Mutating a helical minibinder against an Aerococcaceae iron chaperone

The target is an iron chaperone from Aerococcaceae, or possibly one domain of it: MQAYIQELQNPIQAQQLQQIYDLIQTEFPKLEYAVKWNQPMFLDHGTYIIGFSVSKHYVNVAPEIATMEHFAAEIQARQYATTKNYLKLGATDTVDLDLIRRMIAFNIEEKKDYQKFWR

The starting design is a minibinder of 93 residues: QELRLRKLSEEEREALQKFRGGLEQMKQALRRGEEVEVDELRAAQEFFGSELDDDNYKALKRAAERAIRDPGASIEQKAQRMQDATRRVLENQ

Predicted structure:
């Protein structure tokens, strides 16, 4: 994950991902880092917990559709851009680390007995 | 039926190009003898498809499900079909 961040050319996007990675290392050290379909992600017992995509304008945080729905009112209150599976962090957005922490914790608990890679 | 998506934004085209690249990576992993499950193909489609508007998302998902449902196709063949469908959409832009 650190190598992925260091290759990013946009320093704002690198800082946004660095904040999220530092959170994961500190509070979720048992999550397994993987690169699948060329994208960085974190797994728990082989199941997808959270992943990321960087576009020209956004860091996309992808916690699965069910998790976006669970936190929908809170995401809307923060006025983040979204798609069904993406929480989109633009250049002027503050990273809500508490929201991301709760998304990760929610996914770990919801998927603790889950046997498939993707929900 | 041919995969039909509405005119794509720059971000949507970028997402589909990344999807093609991800499918290529999974094909290469299979050729190296690594395990790739069908759920990973579906997950990749849903991951990159998350950039698309609702109509385009549904069309891409339907095309991916057609590839996945063929019981006579290997996982590599399913990935190839998804790549080919996505390539045709990008070429028609």
């Amino acid at each position: 994950m650190q190598a992925y961040i260091q290759e990013l050319q946009n320093p704002i996007q690198a800082q946004q991902l660095q904040q999220i990675y530092d959170l994961i290392q500190t509070e979720f050290p048992k999550l397994e880092y993987a690169v699948k379909w060329n994208q960085p992600m974190f797994l728990d017992h082989g199941t997808y917990i959270i992943g990321f995509s960087v576009s020209k304008h956004y860091v996309n945080v992808a916690p699965e559709i069910a998790t976006m729905e669970h936190f929908a009112a809170e995401i809307q209150a923060r006025q983040y851009a979204t798609t069904k599976n993406y929480l989109k962090l633009g250049a002027t957005d503050t990273v809500d680390l508490d929201l991301i922490r709760r998304m990760i914790a929610f996914n770990i608990e919801e998927k603790k007995d889950y046997q498939k890679f993707w929900r | 039926q041919e995969l039909r998506l509405r005119k794509l934004s720059e971000e949507e085209r970028e997402a589909l190009q990344k999807f093609r690249g991800g499918l290529e990576q999974m094909k290469q992993a299979l050729r190296r003898g690594e395990e790739v499950e069908v759920d990973e193909l579906r997950a990749a489609q849903e991951f990159f498809g998350s950039e698309l508007d609702d109509d385009n998302y549904k069309a891409l998902k339907r095309a991916a499900e057609r590839a996945i449902r063929d019981p006579g196709a290997s996982i590599e063949q399913k990935a190839q079909r998804m790549q080919d469908a996505t390539r045709r959409v990008l070429e028609n832009q």

None of these binders has been made or tested; all structures and binding outcomes are computed.

The site spans several target strands and the loops carrying Trp37, Asn38, Thr83 to Tyr86, Phe117 and Trp118. The binder's first helix lies along target Val54, Ser55 and Tyr58 and reaches Trp37. Its second helix crosses a largely aromatic patch, and its third meets target Lys84. All mutations are in the binder, and each design is built on and compared with the running best, initially the starting design.

Binder Gln25, in helix 1, hydrogen-bonds to the backbone of target Trp37 and rests against Asn38, while binder Tyr57, in helix 3, leans on target Lys84. Would Q25R+Y57A tighten or loosen the grip?

Prediction: Loosen it, by a lot. The variant finds no reliable placement on the target. Arginine may fit poorly beside the loop, and alanine removes an aromatic ring, but these effects cannot be separated.

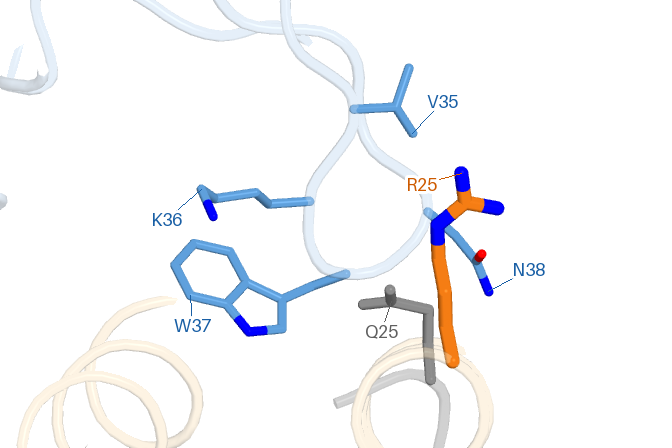
Q25R near target Trp37 and Asn38, with the old side chain gray, the new one orange and target residues blue. Throughout, dashed lines are the polar contacts of just the one model drawn; the text goes by what most predictions agree on, which may be fewer bonds.

Binder Glu51, in helix 2, lies against target Tyr86 and forms a salt bridge with Lys88; binder Tyr57 touches target Lys84. Is E51Q+Y57R worth synthesizing for tighter binding?

Prediction: No, it probably binds worse. Gln51 keeps the Tyr86 contact but offers Lys88 only a hydrogen bond, and Arg57 puts a positive charge near Lys84. Binder Glu40 also loses its salt bridge to target Lys36. Poorer charge matching with these lysines is a likely cause.

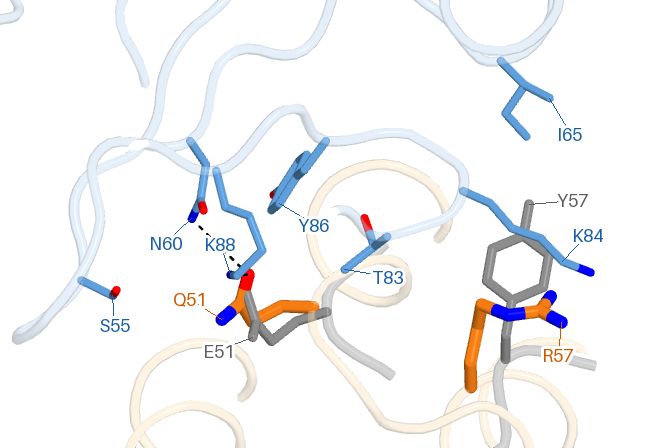
E51Q+Y57R near target Lys84, Tyr86 and Lys88.

In helix 2, binder Glu46 hydrogen-bonds to target Trp118, and binder Phe48 sits against target Trp37 and Gln39. Does E46I+F48K undermine what the running best does well?

Prediction: Yes, severely. No dependable complex emerges. Isoleucine's side chain cannot hydrogen-bond, and lysine brings a charge where two aromatic rings met, so either could be responsible.

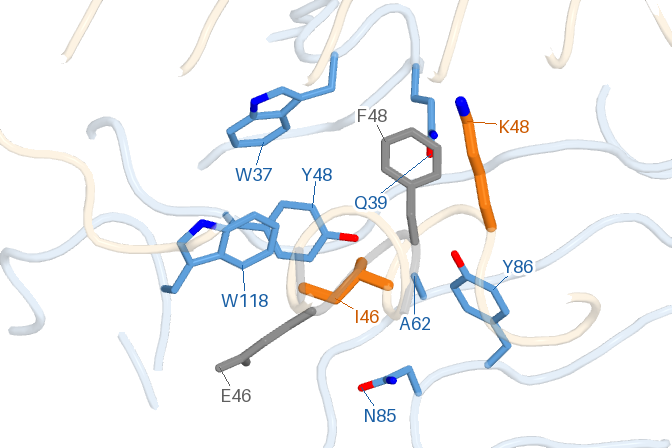
E46I+F48K near target Trp37, Gln39 and Trp118.

Binder Phe47, in helix 2, nestles among target Trp37, Gln39, Phe52, Ser53, Ala62 and Trp118, sharing the first two with binder Phe48. Binder Ser50 hydrogen-bonds to target Thr83 and Asn85. Does F47R+F48H+S50D sacrifice binding strength?

Prediction: Yes, a great deal of it. The binder's position becomes uncertain. Replacing both phenyl rings with polar groups plausibly strips the interface of its hydrophobic center, though Asp50 may contribute.

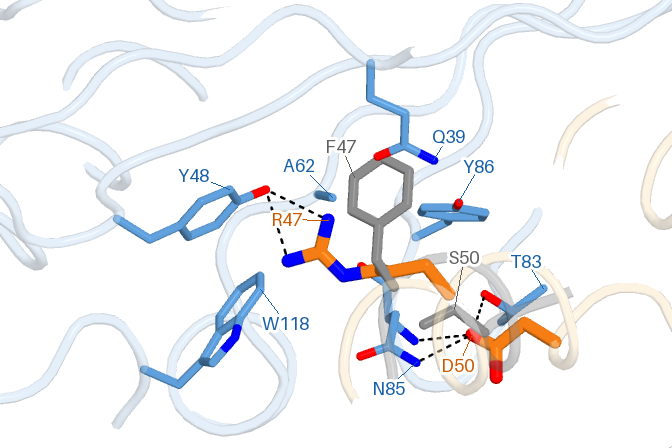
F47R+S50D near target Gln39, Tyr48, Thr83 and Asn85.

Binder Gln25 bonds to the backbone of target Trp37, and binder Glu51 pairs with target Lys88. Would Q25N+E51Q strengthen or weaken the hold on the target?

Prediction: Weaken it greatly. There is no trustworthy bound arrangement to inspect. One mutation shortens a side chain and the other removes a charge, but why such mild changes cost so much is unclear.

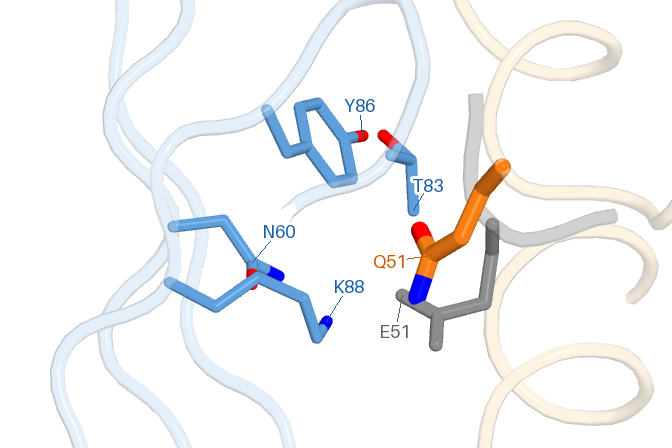
E51Q near target Asn60, Tyr86 and Lys88.

Binder Glu14, in helix 1, touches target Ser55, while binder Glu51 meets target Tyr86 and Lys88. Is E14D+E51M worth making if tighter binding is the goal?

Prediction: No, it probably binds far worse. The variant has no settled position on the target. Aspartate's shorter reach may matter, perhaps together with the loss of charge at position 51.

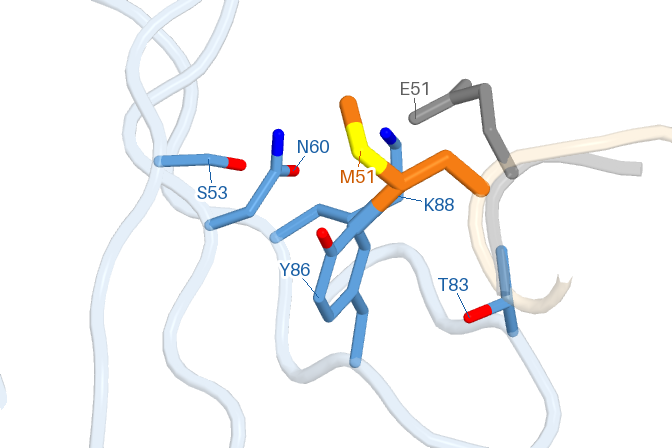
E51M near target Asn60, Tyr86 and Lys88.

Binder Ala44, in helix 2, sits against target Trp37. Binder Ser50 hydrogen-bonds to target Asn85 and, through its own backbone, to Thr83. Does A44S+S50A undercut the running best?

Prediction: Yes, heavily. No convincing docking results. A hydroxyl may be unwelcome against the tryptophan ring, or alanine may suit the Asn85 loop poorly; neither change is isolated.

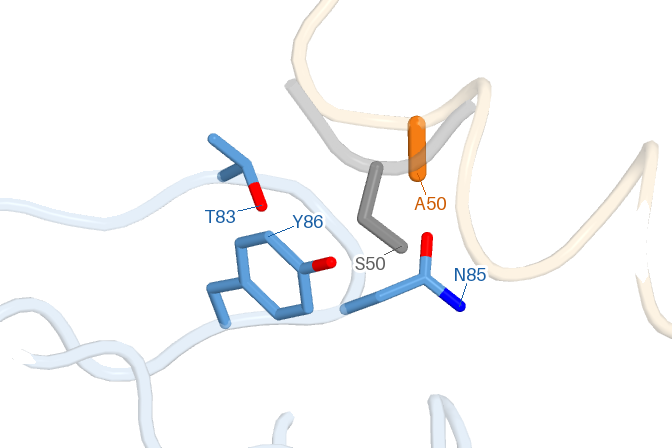
S50A near target Thr83, Asn85 and Tyr86.

Binder Arg20, in helix 1, has no lasting contact with the target. Binder Ala43, in helix 2, touches target Trp37, Phe117 and Trp118, and binder Glu51 pairs with target Lys88. Does R20I+A43M+E51L give up binding strength?

Prediction: Yes, the loss is large. Ile20 stays unengaged, Met43 meets the same three rings, and Leu51 lies against target Asn60 and Tyr86 without the salt bridge. Binder Gln25, Glu40 and Glu46 lose their polar links to target Trp37, Lys36 and Trp118, respectively. That wider disturbance may outweigh the added packing.

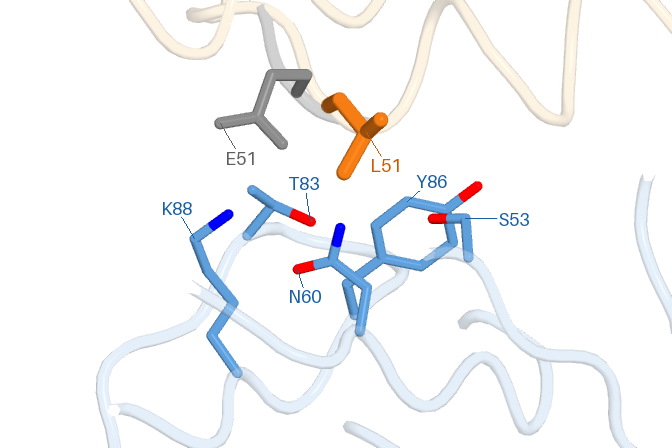
E51L near target Ser53, Asn60, Tyr86 and Lys88.

Binder Phe47 occupies the hollow lined by target Trp37 and Trp118, and binder Ser50 holds the target's Asn85 loop. Would F47R+S50D, leaving binder Phe48 intact, tighten or loosen the grip?

Prediction: Loosen it sharply. Arg47 hydrogen-bonds to target Gln39 and Tyr48, and Asp50 to target Thr83 and Asn85. However, the ring's packing disappears, and helix 1 loses contacts with target Trp37, Asn38 and Ser55. New hydrogen bonds apparently cannot repay the lost hydrophobic burial.

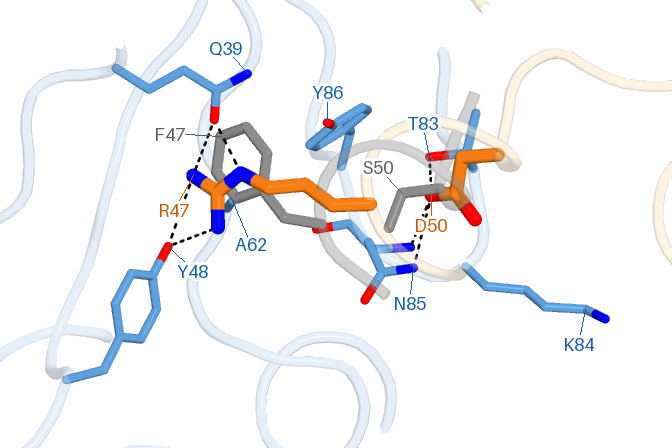
F47R+S50D near target Gln39, Tyr48, Asn85 and Tyr86.

Binder Glu14 rests on target Ser55, and binder Glu51 on target Tyr86, paired with Lys88. Does E14D+E51L merit synthesis as a tighter binder?

Prediction: No, much weaker binding is expected. The complex is too uncertain for its contacts to be read. Both designs with Asp14 fare badly, which casts suspicion on it, but both also change position 51.

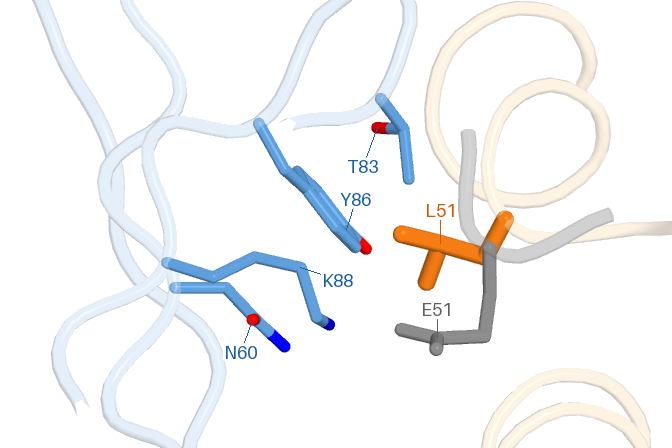
E51L, with the variant laid onto the earlier design's pose, near target Tyr86 and Lys88.

Binder Glu10, in helix 1, only grazes target Lys56, whereas binder Glu51 forms its salt bridge with target Lys88. Does E10D+E51L undermine the running best?

Prediction: Yes, badly. No clear binding mode appears. Losing the salt bridge may hurt in this setting, but there are no contacts to establish a cause.

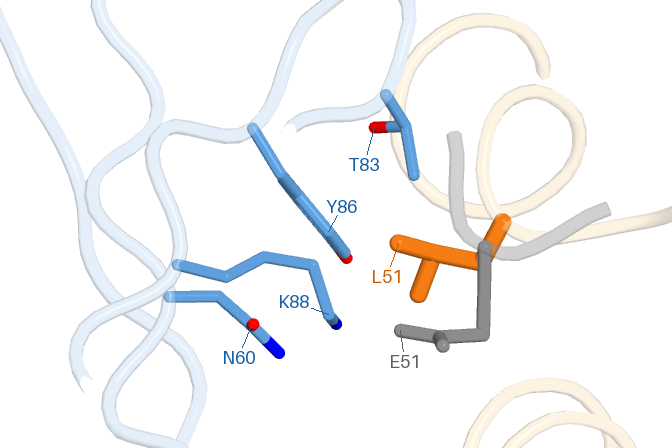
E51L, with the variant overlaid on the earlier design's pose, near target Asn60, Tyr86 and Lys88.

Binder Lys18, in helix 1, hydrogen-bonds to the backbone of target Val54. In helix 2, binder Asp39 skims target Lys116, Phe117 and Trp118, and binder Phe47 fills the aromatic hollow. Does K18N+D39E+F47M cost binding strength?

Prediction: Yes, a lot. Asn18 loses the hydrogen bond, and Glu39 remains marginal. Met47 reaches target Ala62, Tyr86 and Trp118 but not Trp37 or Gln39, and binder Glu46 lets go of Trp118. A flexible chain seems a poor substitute for the flat ring, although Asn18 may share the blame.

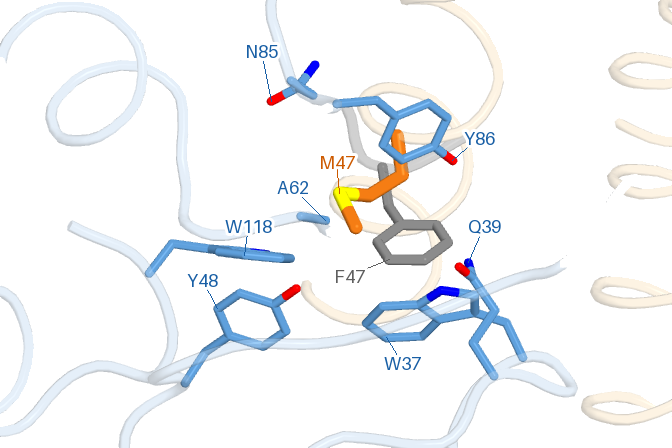
F47M near target Trp37, Ala62, Tyr86 and Trp118.

Binder Ala43 faces target Trp37, Phe117 and Trp118, while binder Ser50 engages target Thr83, Asn85 and Tyr86. Would A43M+S50G tighten or loosen the grip?

Prediction: Tighten it. Met43 contacts all three rings, and Gly50 keeps only the backbone hydrogen bond to Thr83. Binder Glu40 gains packing and a hydrogen bond with Trp37, and binder Phe47 trades target Ala62 for Tyr48. Methionine may fill the aromatic patch more fully while glycine lets the helix settle, but neither can be credited alone. Both mutations carry forward in the new running best.

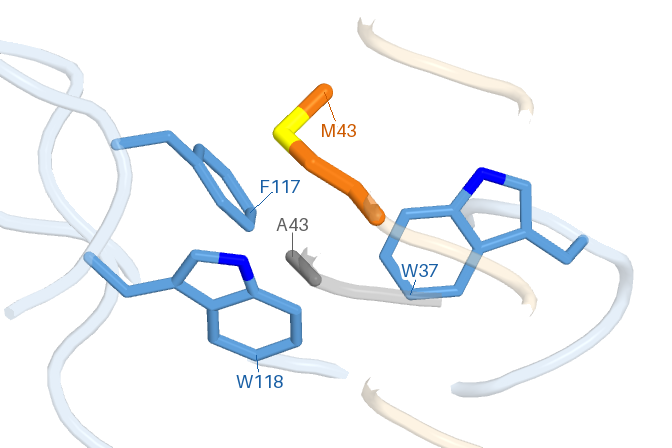
A43M near target Trp37, Phe117 and Trp118.

Binder Glu11, in helix 1, now hydrogen-bonds to target Ser55, touches Tyr58 and, like binder Glu51, pairs with target Lys88. Binder Glu14 lies along target Ser55 and Lys56, bonding to the latter's backbone. Is E11D+E14S+E51L worth synthesizing for tighter binding?

Prediction: No, it probably binds much worse. Asp11 preserves its contacts and Leu51 meets target Asn60 and Tyr86, but Ser14 hardly reaches Ser55 and loses Lys56. Binder Met26 also leaves target Trp37. Poorer anchoring of helix 1 is a plausible reason.

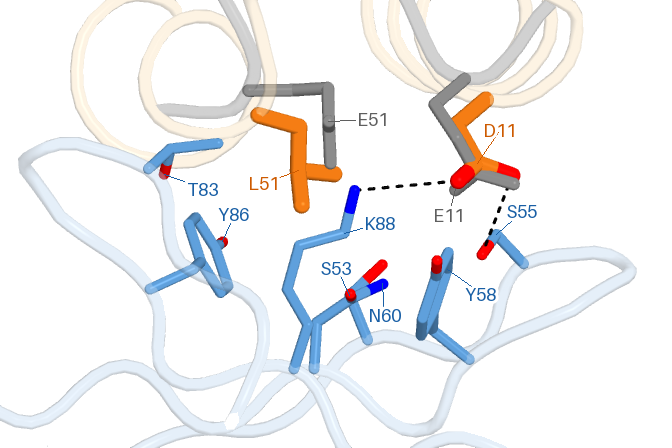
E11D+E51L near target Ser55, Tyr58, Tyr86 and Lys88.

Binder Glu11 engages target Ser55, Tyr58 and Lys88, while binder Val38, in helix 2, makes no consistent contact. Does E11D+V38D erode what the running best does well?

Prediction: Yes, by a wide margin. Here Asp11 merely brushes those three partners, and Asp38 finds none. A charge replacing valine might unsettle the binder's own fold, leaving the shorter Asp11 poorly placed, though the contacts do not show this directly.

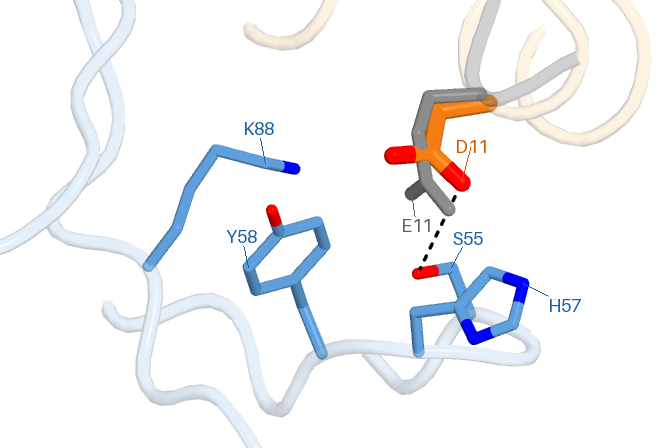
E11D near target Ser55, Tyr58 and Lys88.

Binder Glu11 and Glu51 both pair with target Lys88 and touch Tyr58 and Tyr86, respectively. Binder Gln25 now only rests against target Asn38. Does E11D+Q25S+E51L sacrifice binding strength?

Prediction: No, strength improves. Asp11 keeps Tyr58 and the salt bridge, Leu51 covers target Asn60 and Tyr86, and Ser25 makes only glancing contact. Leucine may suit the tyrosine ring as long as Asp11 satisfies the lysine. E11D+E14S+E51L differs only at positions 14 and 25, so keeping Glu14, shrinking Gln25 or both account for the contrast. All three mutations join the running best.

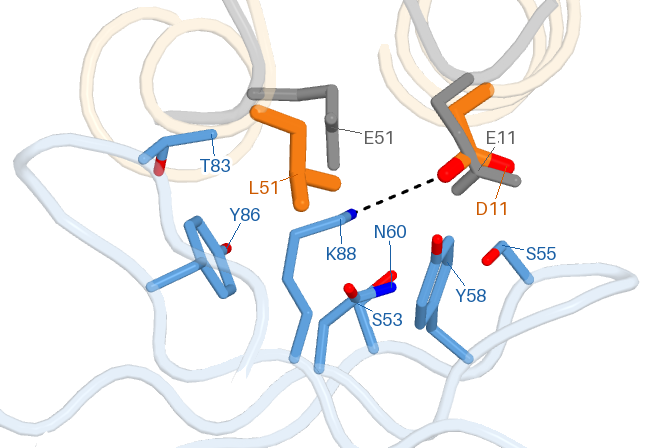
E11D+E51L near target Tyr58, Asn60, Tyr86 and Lys88.

In helix 3, binder Asp54 lies against target Lys84 in a salt bridge, and binder Ala59 has no regular target partner. Would D54E+A59K firm up or slacken the grip?

Prediction: Slacken it. Neither Glu54 nor Lys59 holds a target contact. The lost salt bridge is the likeliest cause, suggesting that an acid's length matters here as well as its charge.

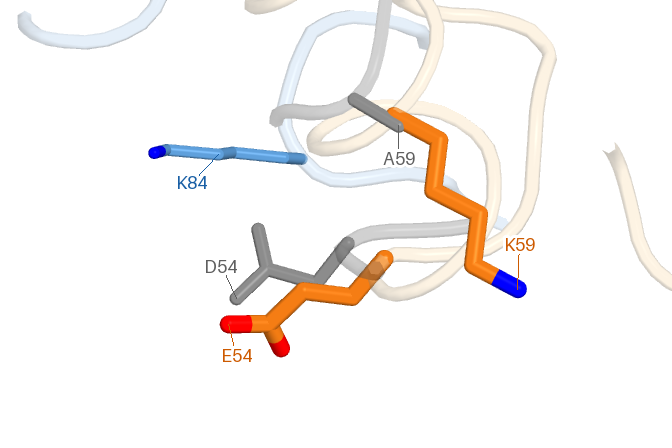
D54E+A59K with target Lys84.

Binder Glu14 and Lys18 hydrogen-bond to the backbones of target Lys56 and Val54, respectively, and binder Met26, also in helix 1, touches target Trp37. Is E14S+K18N+M26L worth making for a tighter hold?

Prediction: No, it probably binds worse. Asn18 and Leu26 preserve their contacts, but Ser14 retains only target Ser55. Binder Glu46 loses its hydrogen bond to target Trp118, while binder Asp11 gains one to Ser55. As before, serine seems too short to reach Lys56, which may explain part of the decline.

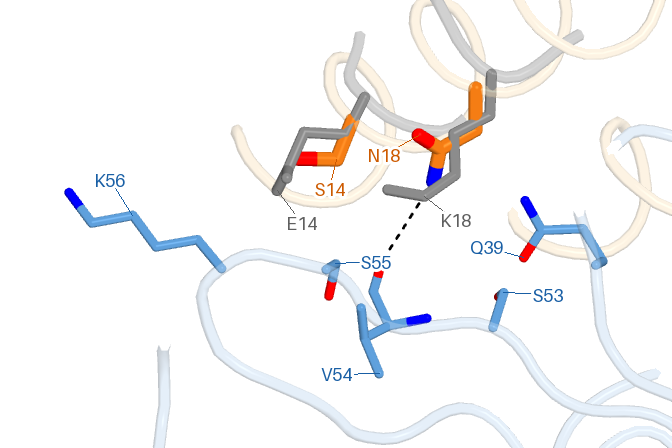
E14S+K18N near target Val54, Ser55 and Lys56.

The best design overall carries E11D+Q25S+A43M+S50G+E51L, has a confidently modelled interface and is predicted to bind better than the start: QELRLRKLSEDEREALQKFRGGLESMKQALRRGEEVEVDELRMAQEFFGGLLDDDNYKALKRAAERAIRDPGASIEQKAQRMQDATRRVLENQ

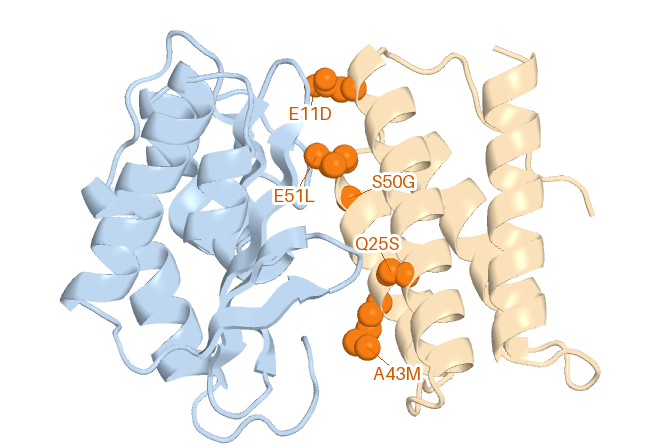
The final complex, with the target pale blue, the binder pale orange and side chains that differ from the start as orange spheres.

The predictions favor a binder with a hydrophobic center around target Trp37 and Trp118: phenylalanines at binder positions 47 and 48, methionine at 43, alanine at 44 and a nonpolar side chain at 26. Beside it, glycine at 50 suffices for the backbone bond to target Thr83, and leucine at 51 can cover target Tyr86. Met43, Leu51 and Asp11 each appear in both better and worse binders, so they are favored only in combination, as are Gly50 and Ser25.

Around that center, the predictions favor polar side chains with suitable reach. Binder Glu14 and Lys18 bond to the target backbone, binder Glu46 bonds to target Trp118, and binder Glu10, Asp11, Glu40 and Asp54 pair with target Lys56, Lys88, Lys36 and Lys84, respectively. Although the evidence comes from combined mutations, the changes to avoid are replacing either central phenylalanine, shortening binder Glu14, lengthening binder Asp54 and placing a positive charge beside target Lys84.